Scientist: What surface does the antibody Fv cover on this glutaredoxin domain-containing protein from Bacillaceae?

Colleague: A cysteine-bearing loop and the helix after it, plus a second helix, a glycine-rich loop and part of a strand. Everything said here about binding comes from computed structures and outcomes, not measurements.

Scientist: The target sequence is MSTSIIVYTQQSCSHCHRQMEWMNKKHIPFEERDISNEDCRNEFLDLEGKGTPLTLLKSKNTNEIITGFNEKMLAKRLLLD

The starting design is VH: EVQLQQSGPDLVKPGASVKISCKTSGYTFTDYFIHWVKQSHGKSLEWIGGIYPKDGSASYNQKFKDKATMTVDKSSSTGYMELRSLTSEDSAVYYCTREEVSEEGYIGLAYWGQGTLVTVSS VL: DIQMTQTTSSLSASLGDRVTITCSASQGVGNFLNWYQQKPDGTVKLLIYYSDELASGVPSRFSGSGSGTDYSLTISNLEPEDIATYYCQQILLPPYTFGGGTKLEIK

This is the structural model for those sequences.
């Protein structure tokens, strides 16, 4: 509802594919931003991104960054049940 | 431990095709991209492409999209690359590699096969 | 395509030397720069990822540095097993291009 989710990715990144599969299976909506695109890449670097996937959680009062496909952390932050 | 074992060397005629195998072990085959890399004699390495075995999605270097076809066989944990319409410029050593990932994300090509020599004779 | 250039194709050094191998990119690649070692028998292994991080099992005498377009690999105390060809690779934008390689020989 109040949380928007952006996942920064690369095409040849297995954990990027696995994370997006996991999010789709859990019915978690998100926007994929491939860093091959210059604007998406600049956003990734402004977030001090190092590797992909990188997940940005934007809520009303906070922005949170999750590095890599950390299934436990993502479940904790994104699933209500 | 992770192992990538490639098929042996091939001597082939111009215009023919060759299919190189890359048998993997020591990990879950569908979890990681397999990449292919060309090394011509006395020249640098060239990235050919990568394939994700879980769903077969592939990304090719545009230079090789009309030359190479990557496939996988999940039941045998084996990747394949077929090279078609061979010319002398295709004579090279071909490597399969597997990606690695850290806690911070995608790293690059950490595991390499032993290479397969393809020689295209006139 | 991003072009990766290693201007030194061959380099000779003595055991115990500090050796530096350079690599430049035709445009910025940030942290998306790796180094590989290829032994004379053709065996390839990843040495450095994210421009300066040591891969698993790589001795601490290897180090990487650089950002933007200019990168280097340093061997602080050359040992006999370091005879190899060293390649940089950018992993930012496909095609993921390699440098031309620097062959390291011991005098």
């Amino acid at each position: 509802m109040s949380t928007s989710i952006i996942v920064y990715t690369q095409q040849s990144c297995s954990h990027c594919h696995r994370q997006m599969e996991w999010m789709n299976k859990k019915h978690i909506p998100f926007e994929e931003r491939d860093i091959s695109n210059e604007d998406c890449r600049n956003e990734f670097l402004d977030l001090e991104g190092k590797g992909t996937p990188l997940t940005l959680l934007k809520s009303k009062n906070t922005n949170e960054i999750i590095t890599g496909f950390n299934e436990k952390m993502l479940a904790k932050r994104l699933l209500l049940d | 431990e992770v192992q990538l074992q490639q098929s042996g060397p091939d001597l082939v005629k111009p215009g023919a095709s060759v299919k190189i195998s890359c048998k993997t072990s020591g990990y879950t085959f569908t979890d990681y991209f397999i990449h292919w890399v060309k090394q011509s004699h006395g020249k640098s390495l060239e990235w050919i492409g990568g394939i994700y075995p879980k769903d077969g999605s592939a990304s090719y270097n545009q230079k090789f999209k009309d030359k190479a076809t990557m496939t996988v066989d999940k039941s045998s944990s084996t990747g394949y690359m077929e090279l078609r319409s061979l010319t002398s410029e295709d004579s090279a050593v071909y490597y399969c590699t597997r990606e690695e990932v850290s806690e911070e994300g995608y790293i690059g090509l950490a595991y390499w096969g032993q290479g397969t020599l393809v020689t295209v004779s006139s | 395509d991003i072009q990766m250039t290693q201007t030194t194709s061959s380099l000779s050094a003595s055991l115990g030397d500090r050796v530096t191998i350079t690599c430049s990119a035709s445009q910025g690649v940030g942290n998306f720069l790796n180094w590989y070692q290829q032994k004379p028998d053709g065996t390839v292994k990843l040495l450095i990822y994210y421009s300066d991080e040591l891969a698993s099992g790589v001795p601490s005498r290897f180090s990487g540095s650089g950002s933007g377009t200019d990168y280097s690999l340093t061997i602080s105390n050359l040992e006999p097993e370091d005879i190899a060809t060293y390649y940089c690779q950018q992993i930012l934008l496909p095609p993921y291009t390699f440098g031309g390689g620097t062959k390291l020989e011991i005098k």

Numbering is sequential along each chain. H: and L: mark the binder's heavy and light chains, and target residues have no prefix. Each round edits the template, the best design so far. What comes of H:Y52F/H:Y106A/L:N31G/L:L93R?

Colleague: H:Y52 rests on S14 and H17, H:Y106 meets C13 and pairs its backbone with T52, L:N31 grazes G49 and K50, and L:L93 lies against S36 and R41. Predicted affinity is far lower. H:F52 keeps its partners, but H:A106 loses C13 and L:R93 loses R41. Lost packing and an arginine placed near another arginine are plausible causes, though neither is isolated.

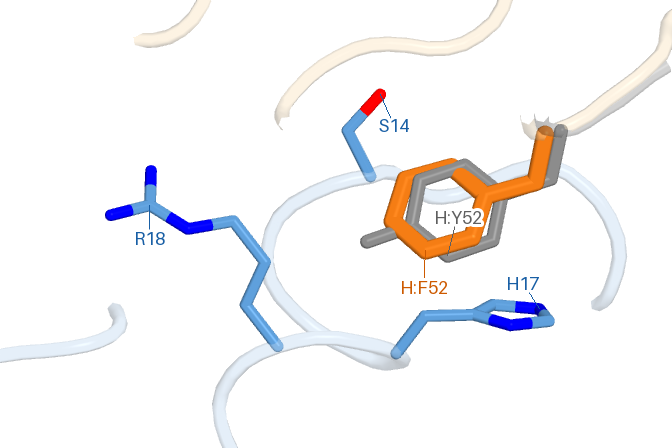
H:Y52F beside S14, H17 and R18, with the old side chain gray, the new one orange and target residues blue. Here and below, any dashes link polar atoms that lie close in one sampled model; a bond that most other predictions lack is treated as absent in the text.

Scientist: What about H:F33L/H:Y52Q?

Colleague: H:F33, in CDR-H1, covers S12, C13, S14 and H17, and H:Y52, in CDR-H2, shares S14 and H17. The pair is predicted to be severely damaging. No reliable binding arrangement emerges, so there are no contacts to interpret. Removing two rings from one patch may be too much.

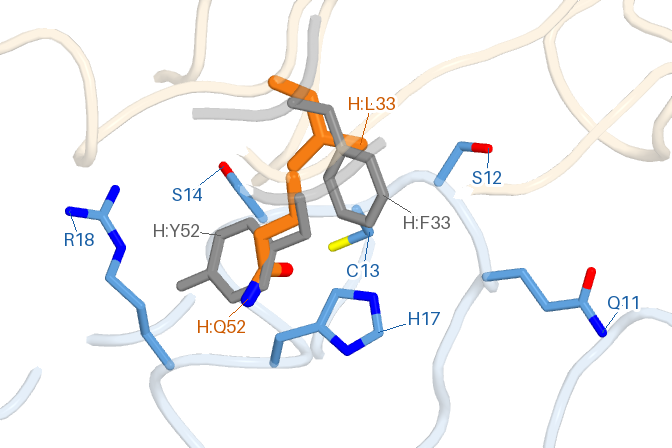
H:F33L/H:Y52Q near the target stretch Q11 to S14, with H17 and R18.

Scientist: And H:E99D, in CDR-H3?

Colleague: The glutamate touches S14 and hydrogen-bonds to its side chain and backbone. Shortening it is predicted to be tolerated, with no gain, so the template stays. Aspartate keeps both bonds, suggesting that the carboxylate matters more than its reach.

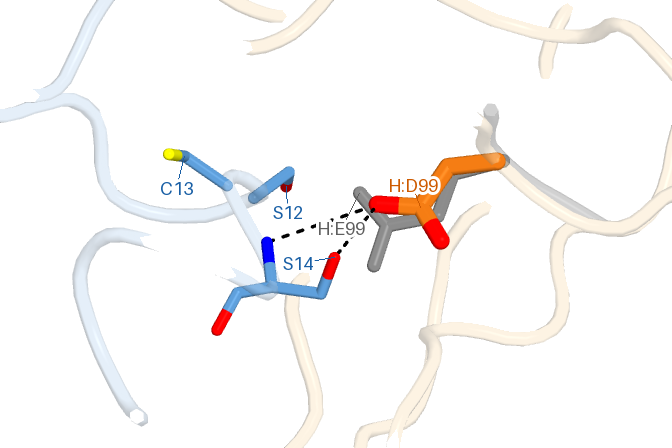
H:E99D next to S12, C13 and S14.

Scientist: How does L:P94E fare?

Colleague: This CDR-L3 proline has no lasting contact with the target. The edit is predicted to be advantageous and enters the template. Glutamate hydrogen-bonds to both the side chain and backbone of S12. Some packing elsewhere fades, but giving that polar loop a partner probably outweighs it.

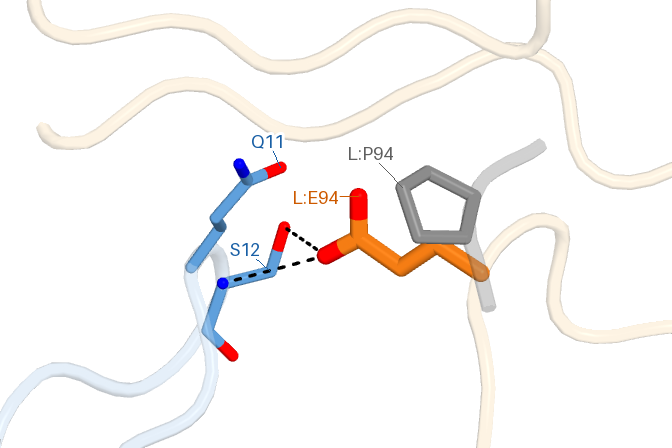
L:P94E alongside Q11 and S12.

Scientist: What happens with H:V101H/H:Y106F?

Colleague: Both are in CDR-H3, where H:V101 touches H15 and H:Y106 makes its backbone bond with T52. The variant is superior by the score, and both edits carry forward. Histidine reaches C13 as well as H15, while phenylalanine keeps the T52 bond and meets Q10. L:N31 also gains a bond to the K50 backbone. Fuller coverage of the cysteine loop may be the reason, but the credit cannot be divided.

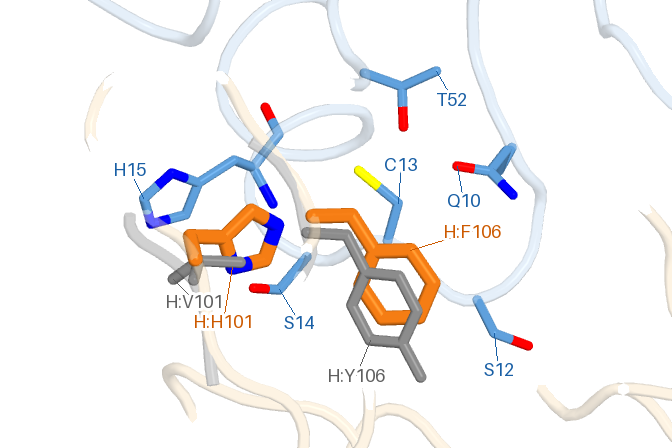
H:V101H/H:Y106F among Q10, S12 to H15, and T52.

Scientist: And L:N31I/L:E94P?

Colleague: L:N31, in CDR-L1, touches K50 and bonds to its backbone, and L:E94 holds S12. Predicted affinity is lower. Isoleucine still touches K50 and proline lies against Q11, but neither side chain can hydrogen-bond. Since this undoes the helpful glutamate edit, losing S12 probably contributes.

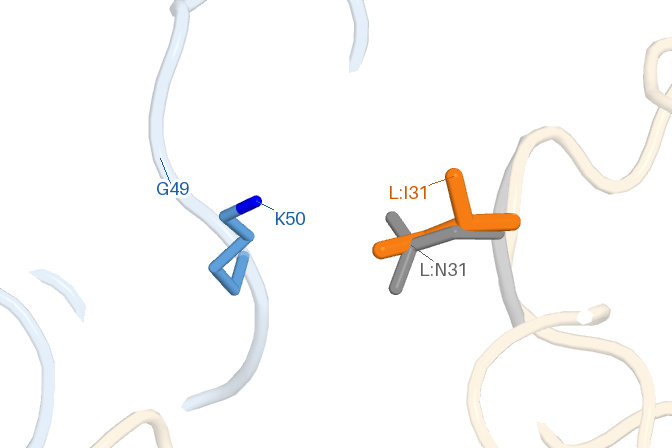
L:N31I near G49 and K50.

Scientist: What does H:G105Q/L:E94L do?

Colleague: H:G105, in CDR-H3, just brushes G51, T52 and G68, while L:E94 has its two S12 bonds. The result is far inferior by the score. Glutamine bonds to the G51 backbone and presses against T52 and T67, and neighboring H:E104 leaves K50 for other partners. Leucine touches Q11 without bonding to S12. The new contacts apparently cannot repay that loss, and may themselves reflect a displaced loop.

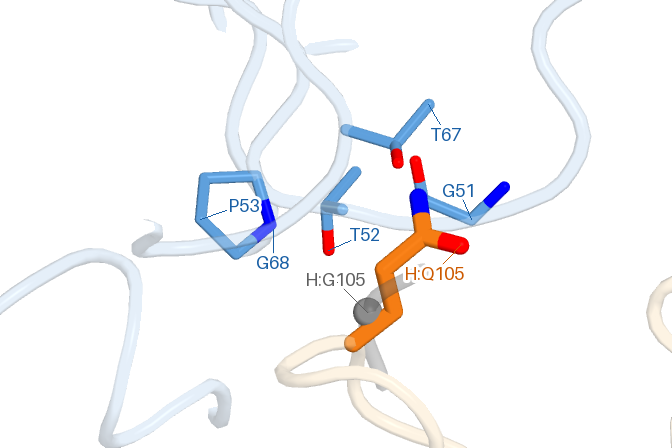
H:G105Q amid G51, T52, P53, T67 and G68.

Scientist: What about H:F33S alone?

Colleague: The ring still spans S12, C13, S14 and H17. Its replacement is predicted to be tolerated, leaving the template as it is. Serine bonds to the S12 backbone, and H:Y52 picks up R18 and E21, which may offset the lost packing. This position evidently need not be aromatic.

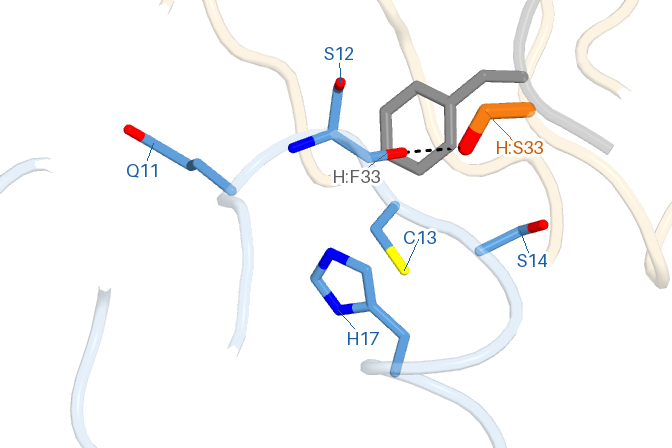
H:F33S facing Q11 to S14 and H17.

Scientist: How about H:F33L/H:E99D/L:G30A/L:Y96F?

Colleague: H:F33 covers that same patch, H:E99 bonds to S14, L:G30 in CDR-L1 has no stable partner, and L:Y96 in CDR-L3 only skims Q10 and S12. Predicted affinity is higher, and all four join the template. H:L33 fits against S12 and S14, H:D99 keeps both bonds, L:A30 reaches L45, and L:F96 settles on S12. H:Y32 also gains a bond to H15. A closer fit around the serines and a new nonpolar contact could explain it, though no single edit can claim the gain. Leucine working here casts suspicion on H:Y52Q in the earlier pairing.

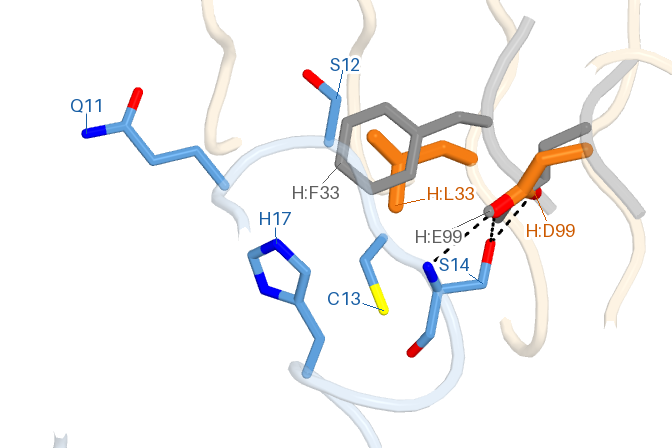
H:F33L/H:E99D around Q11 to S14 and H17.

Scientist: And H:G105Q/L:F96Y?

Colleague: The glycine sits lightly by G51, T52 and G68, and L:F96 rests on S12. This combination is predicted to be damaging. Tyrosine adds bonds to Q10 and the S12 backbone, and glutamine touches K50, but the bonds from H:Y32 to H15 and H:E103 to T67 vanish. Glutamine may be disturbing CDR-H3, although the restored hydroxyl could also carry a cost.

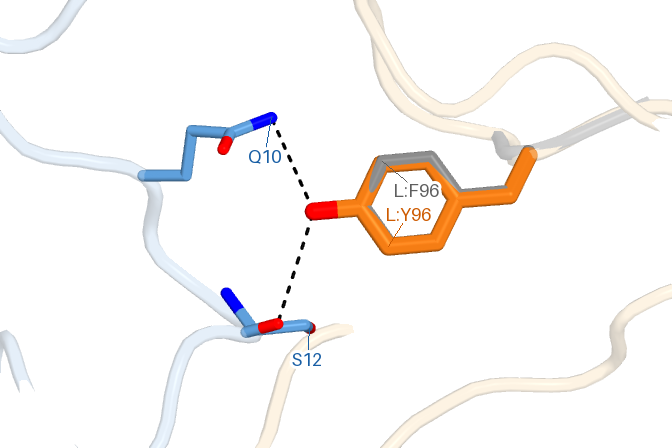
L:F96Y beside Q10 and S12.

Scientist: What comes of H:Y32L?

Colleague: This CDR-H1 tyrosine touches S14 and hydrogen-bonds to H15. Predicted affinity is about the same, so the template stands. Leucine keeps the S14 contact, and the H15 bond seems dispensable.

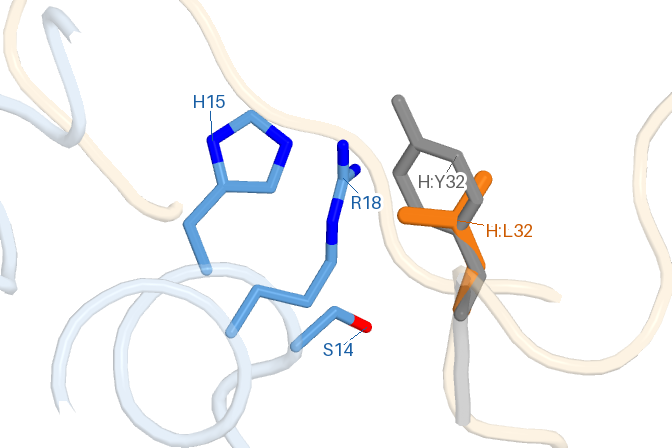
H:Y32L near S14, H15 and R18.

Scientist: What about H:Y52R/H:K54T/H:G105L/L:L92G?

Colleague: H:Y52 now lies on H17 and bonds to E21, and H:K54 forms a salt bridge with E21. H:G105 skirts the glycine-rich loop, while L:L92 touches R41 and bonds through its backbone to Q10. By the score, the variant is vastly inferior. The prediction finds no dependable way for it to dock. With several parts of the interface altered at once, the cause remains open.

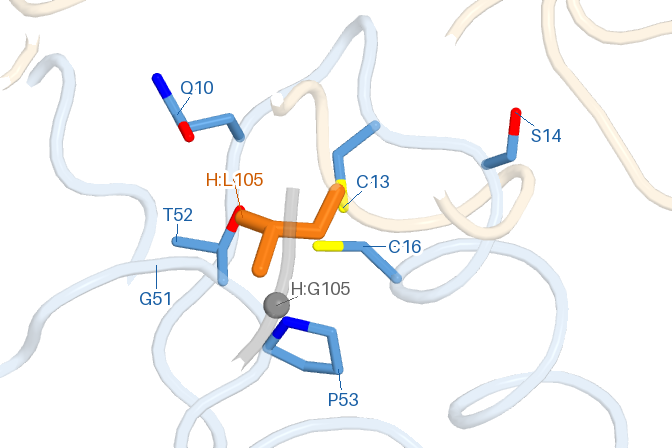
H:G105L, with the variant overlaid on the earlier design's pose, near Q10, C13, S14, C16 and G51 to P53.

Scientist: How does H:Y32F/H:E103M do?

Colleague: H:Y32 contacts S14 and H15, and H:E103 in CDR-H3 bonds to T67 through its own backbone. The pair is predicted to be tolerated but is not adopted. Phenylalanine keeps S14 and drops the H15 bond. Methionine preserves the T67 bond, which presumably depends little on the side chain.

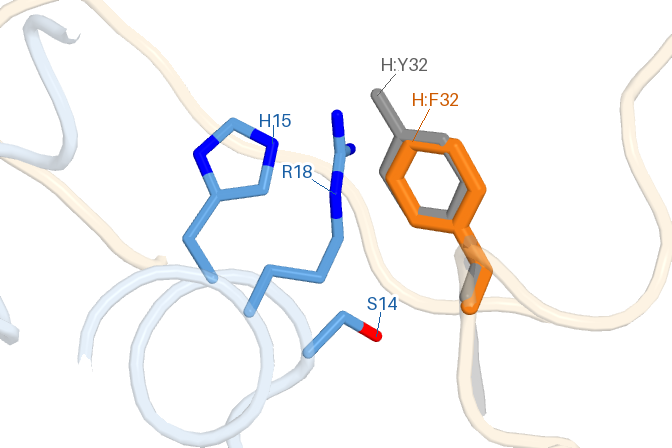
H:Y32F with S14, H15 and R18.

Scientist: And H:Y32R/H:Y52L/H:D55G/H:G105E?

Colleague: H:Y32 meets S14 and H15, H:Y52 meets H17 and E21, H:D55 sits near the similarly charged E21, and H:G105 hardly engages its neighbors. Predicted affinity is much lower. Arginine lands near positive R18, leucine keeps H17 but loses E21, and H:G55 has no steady partner. Glutamate pushes against G51 and T67. Repulsion, lost bonding and crowding could all contribute, outweighing any relief from removing the aspartate.

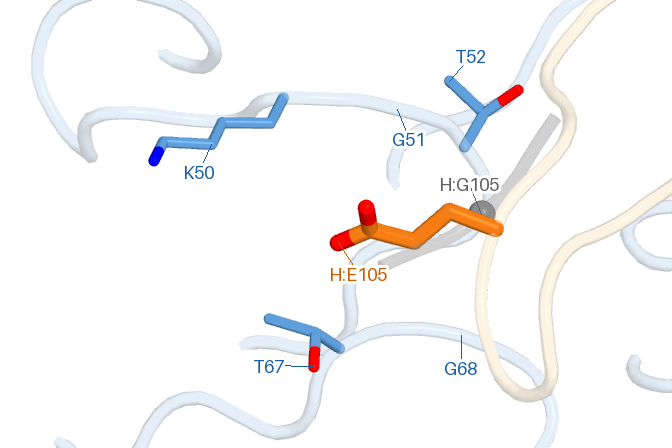
H:G105E among K50, G51, T52, T67 and G68.

Scientist: What happens with H:D31W/H:D99L?

Colleague: H:D31, in CDR-H1, lies against R18, and H:D99 makes two bonds to S14. The design is inferior by the score. Tryptophan still meets R18, while leucine touches S14 without bonding. Leaving that serine's polar groups without the carboxylate is the likelier cause, though tryptophan's bulk is not ruled out.

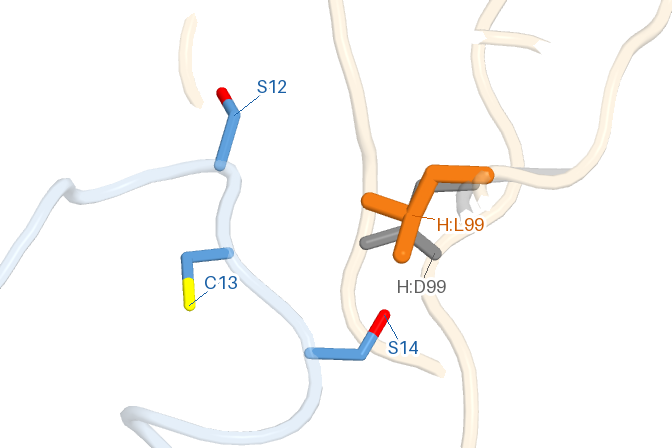
H:D99L next to S12, C13 and S14.

Scientist: How about H:D31Q/L:F32L?

Colleague: H:D31 touches R18, and L:F32 in CDR-L1 rests on F44 and K50. Predicted affinity is essentially unchanged, and so is the template. Glutamine keeps R18, and leucine keeps K50 but loses F44, suggesting that the contact between the two rings is not essential.

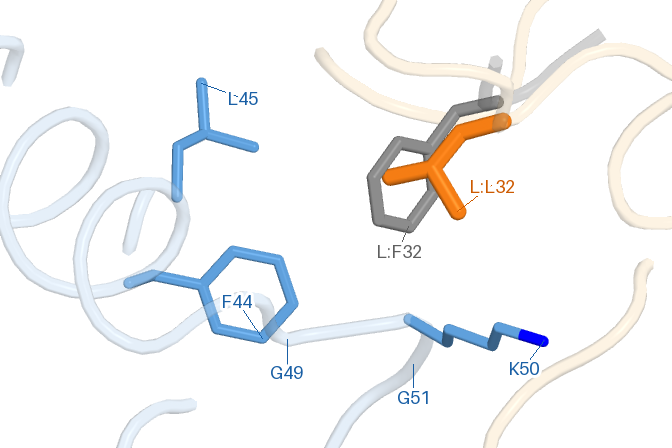
L:F32L near F44, L45 and G49 to G51.

Scientist: And H:D31I?

Colleague: The aspartate's partner is again R18. Isoleucine is predicted to be tolerated, without displacing the template. It also lies against R18, so this position seems not to need a negative charge.

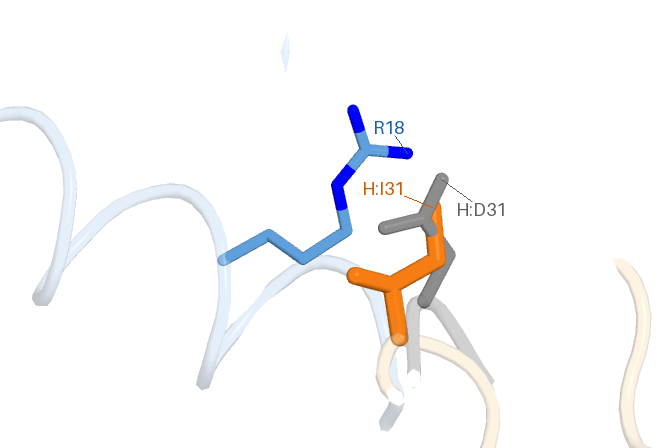
H:D31I beside R18.

Scientist: Which design comes out best overall?

Colleague: The one carrying H:F33L/H:E99D/H:V101H/H:Y106F/L:G30A/L:P94E/L:Y96F. Its predicted affinity is far higher than the starting design's, and its interface is modelled with confidence.

Its sequence is VH: EVQLQQSGPDLVKPGASVKISCKTSGYTFTDYLIHWVKQSHGKSLEWIGGIYPKDGSASYNQKFKDKATMTVDKSSSTGYMELRSLTSEDSAVYYCTRDEHSEEGFIGLAYWGQGTLVTVSS VL: DIQMTQTTSSLSASLGDRVTITCSASQGVANFLNWYQQKPDGTVKLLIYYSDELASGVPSRFSGSGSGTDYSLTISNLEPEDIATYYCQQILLEPFTFGGGTKLEIK

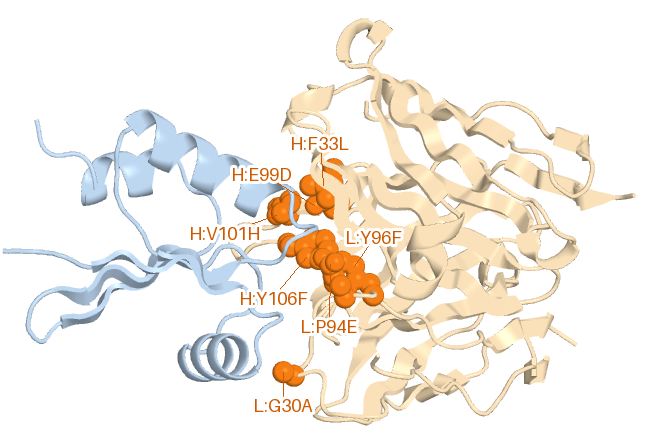
The whole final complex, with the target pale blue, the binder pale orange and side chains that differ from the start as orange spheres.

Scientist: So what does this target want from a binder?

Colleague: The predictions favor carboxylates at its two serines: glutamate at L:94 for S12, the only gain traced to a single edit, and aspartate or glutamate at H:99 for S14. Around these they favor close packing, with H:L33 and L:F96 at the serines, H:H101 and H:F106 at C13, and L:A30 at L45, although those arrive in groups. Backbone bonds to Q10, G51, T52 and T67 extend the interface, along with L:L92 and L:L93 against R41.

They also favor keeping H:Y52 against H17 and E21, supported by the H:K54 salt bridge, and keeping glycine at H:105. Every variant replacing that tyrosine or glycine fares worse, always with other edits present. H:31, H:32, H:103 and L:32 have more latitude. The changes to avoid, by these predictions, are nonpolar replacements for the two carboxylates, added bulk at H:105 and, more tentatively, positive charges beside R18 or R41.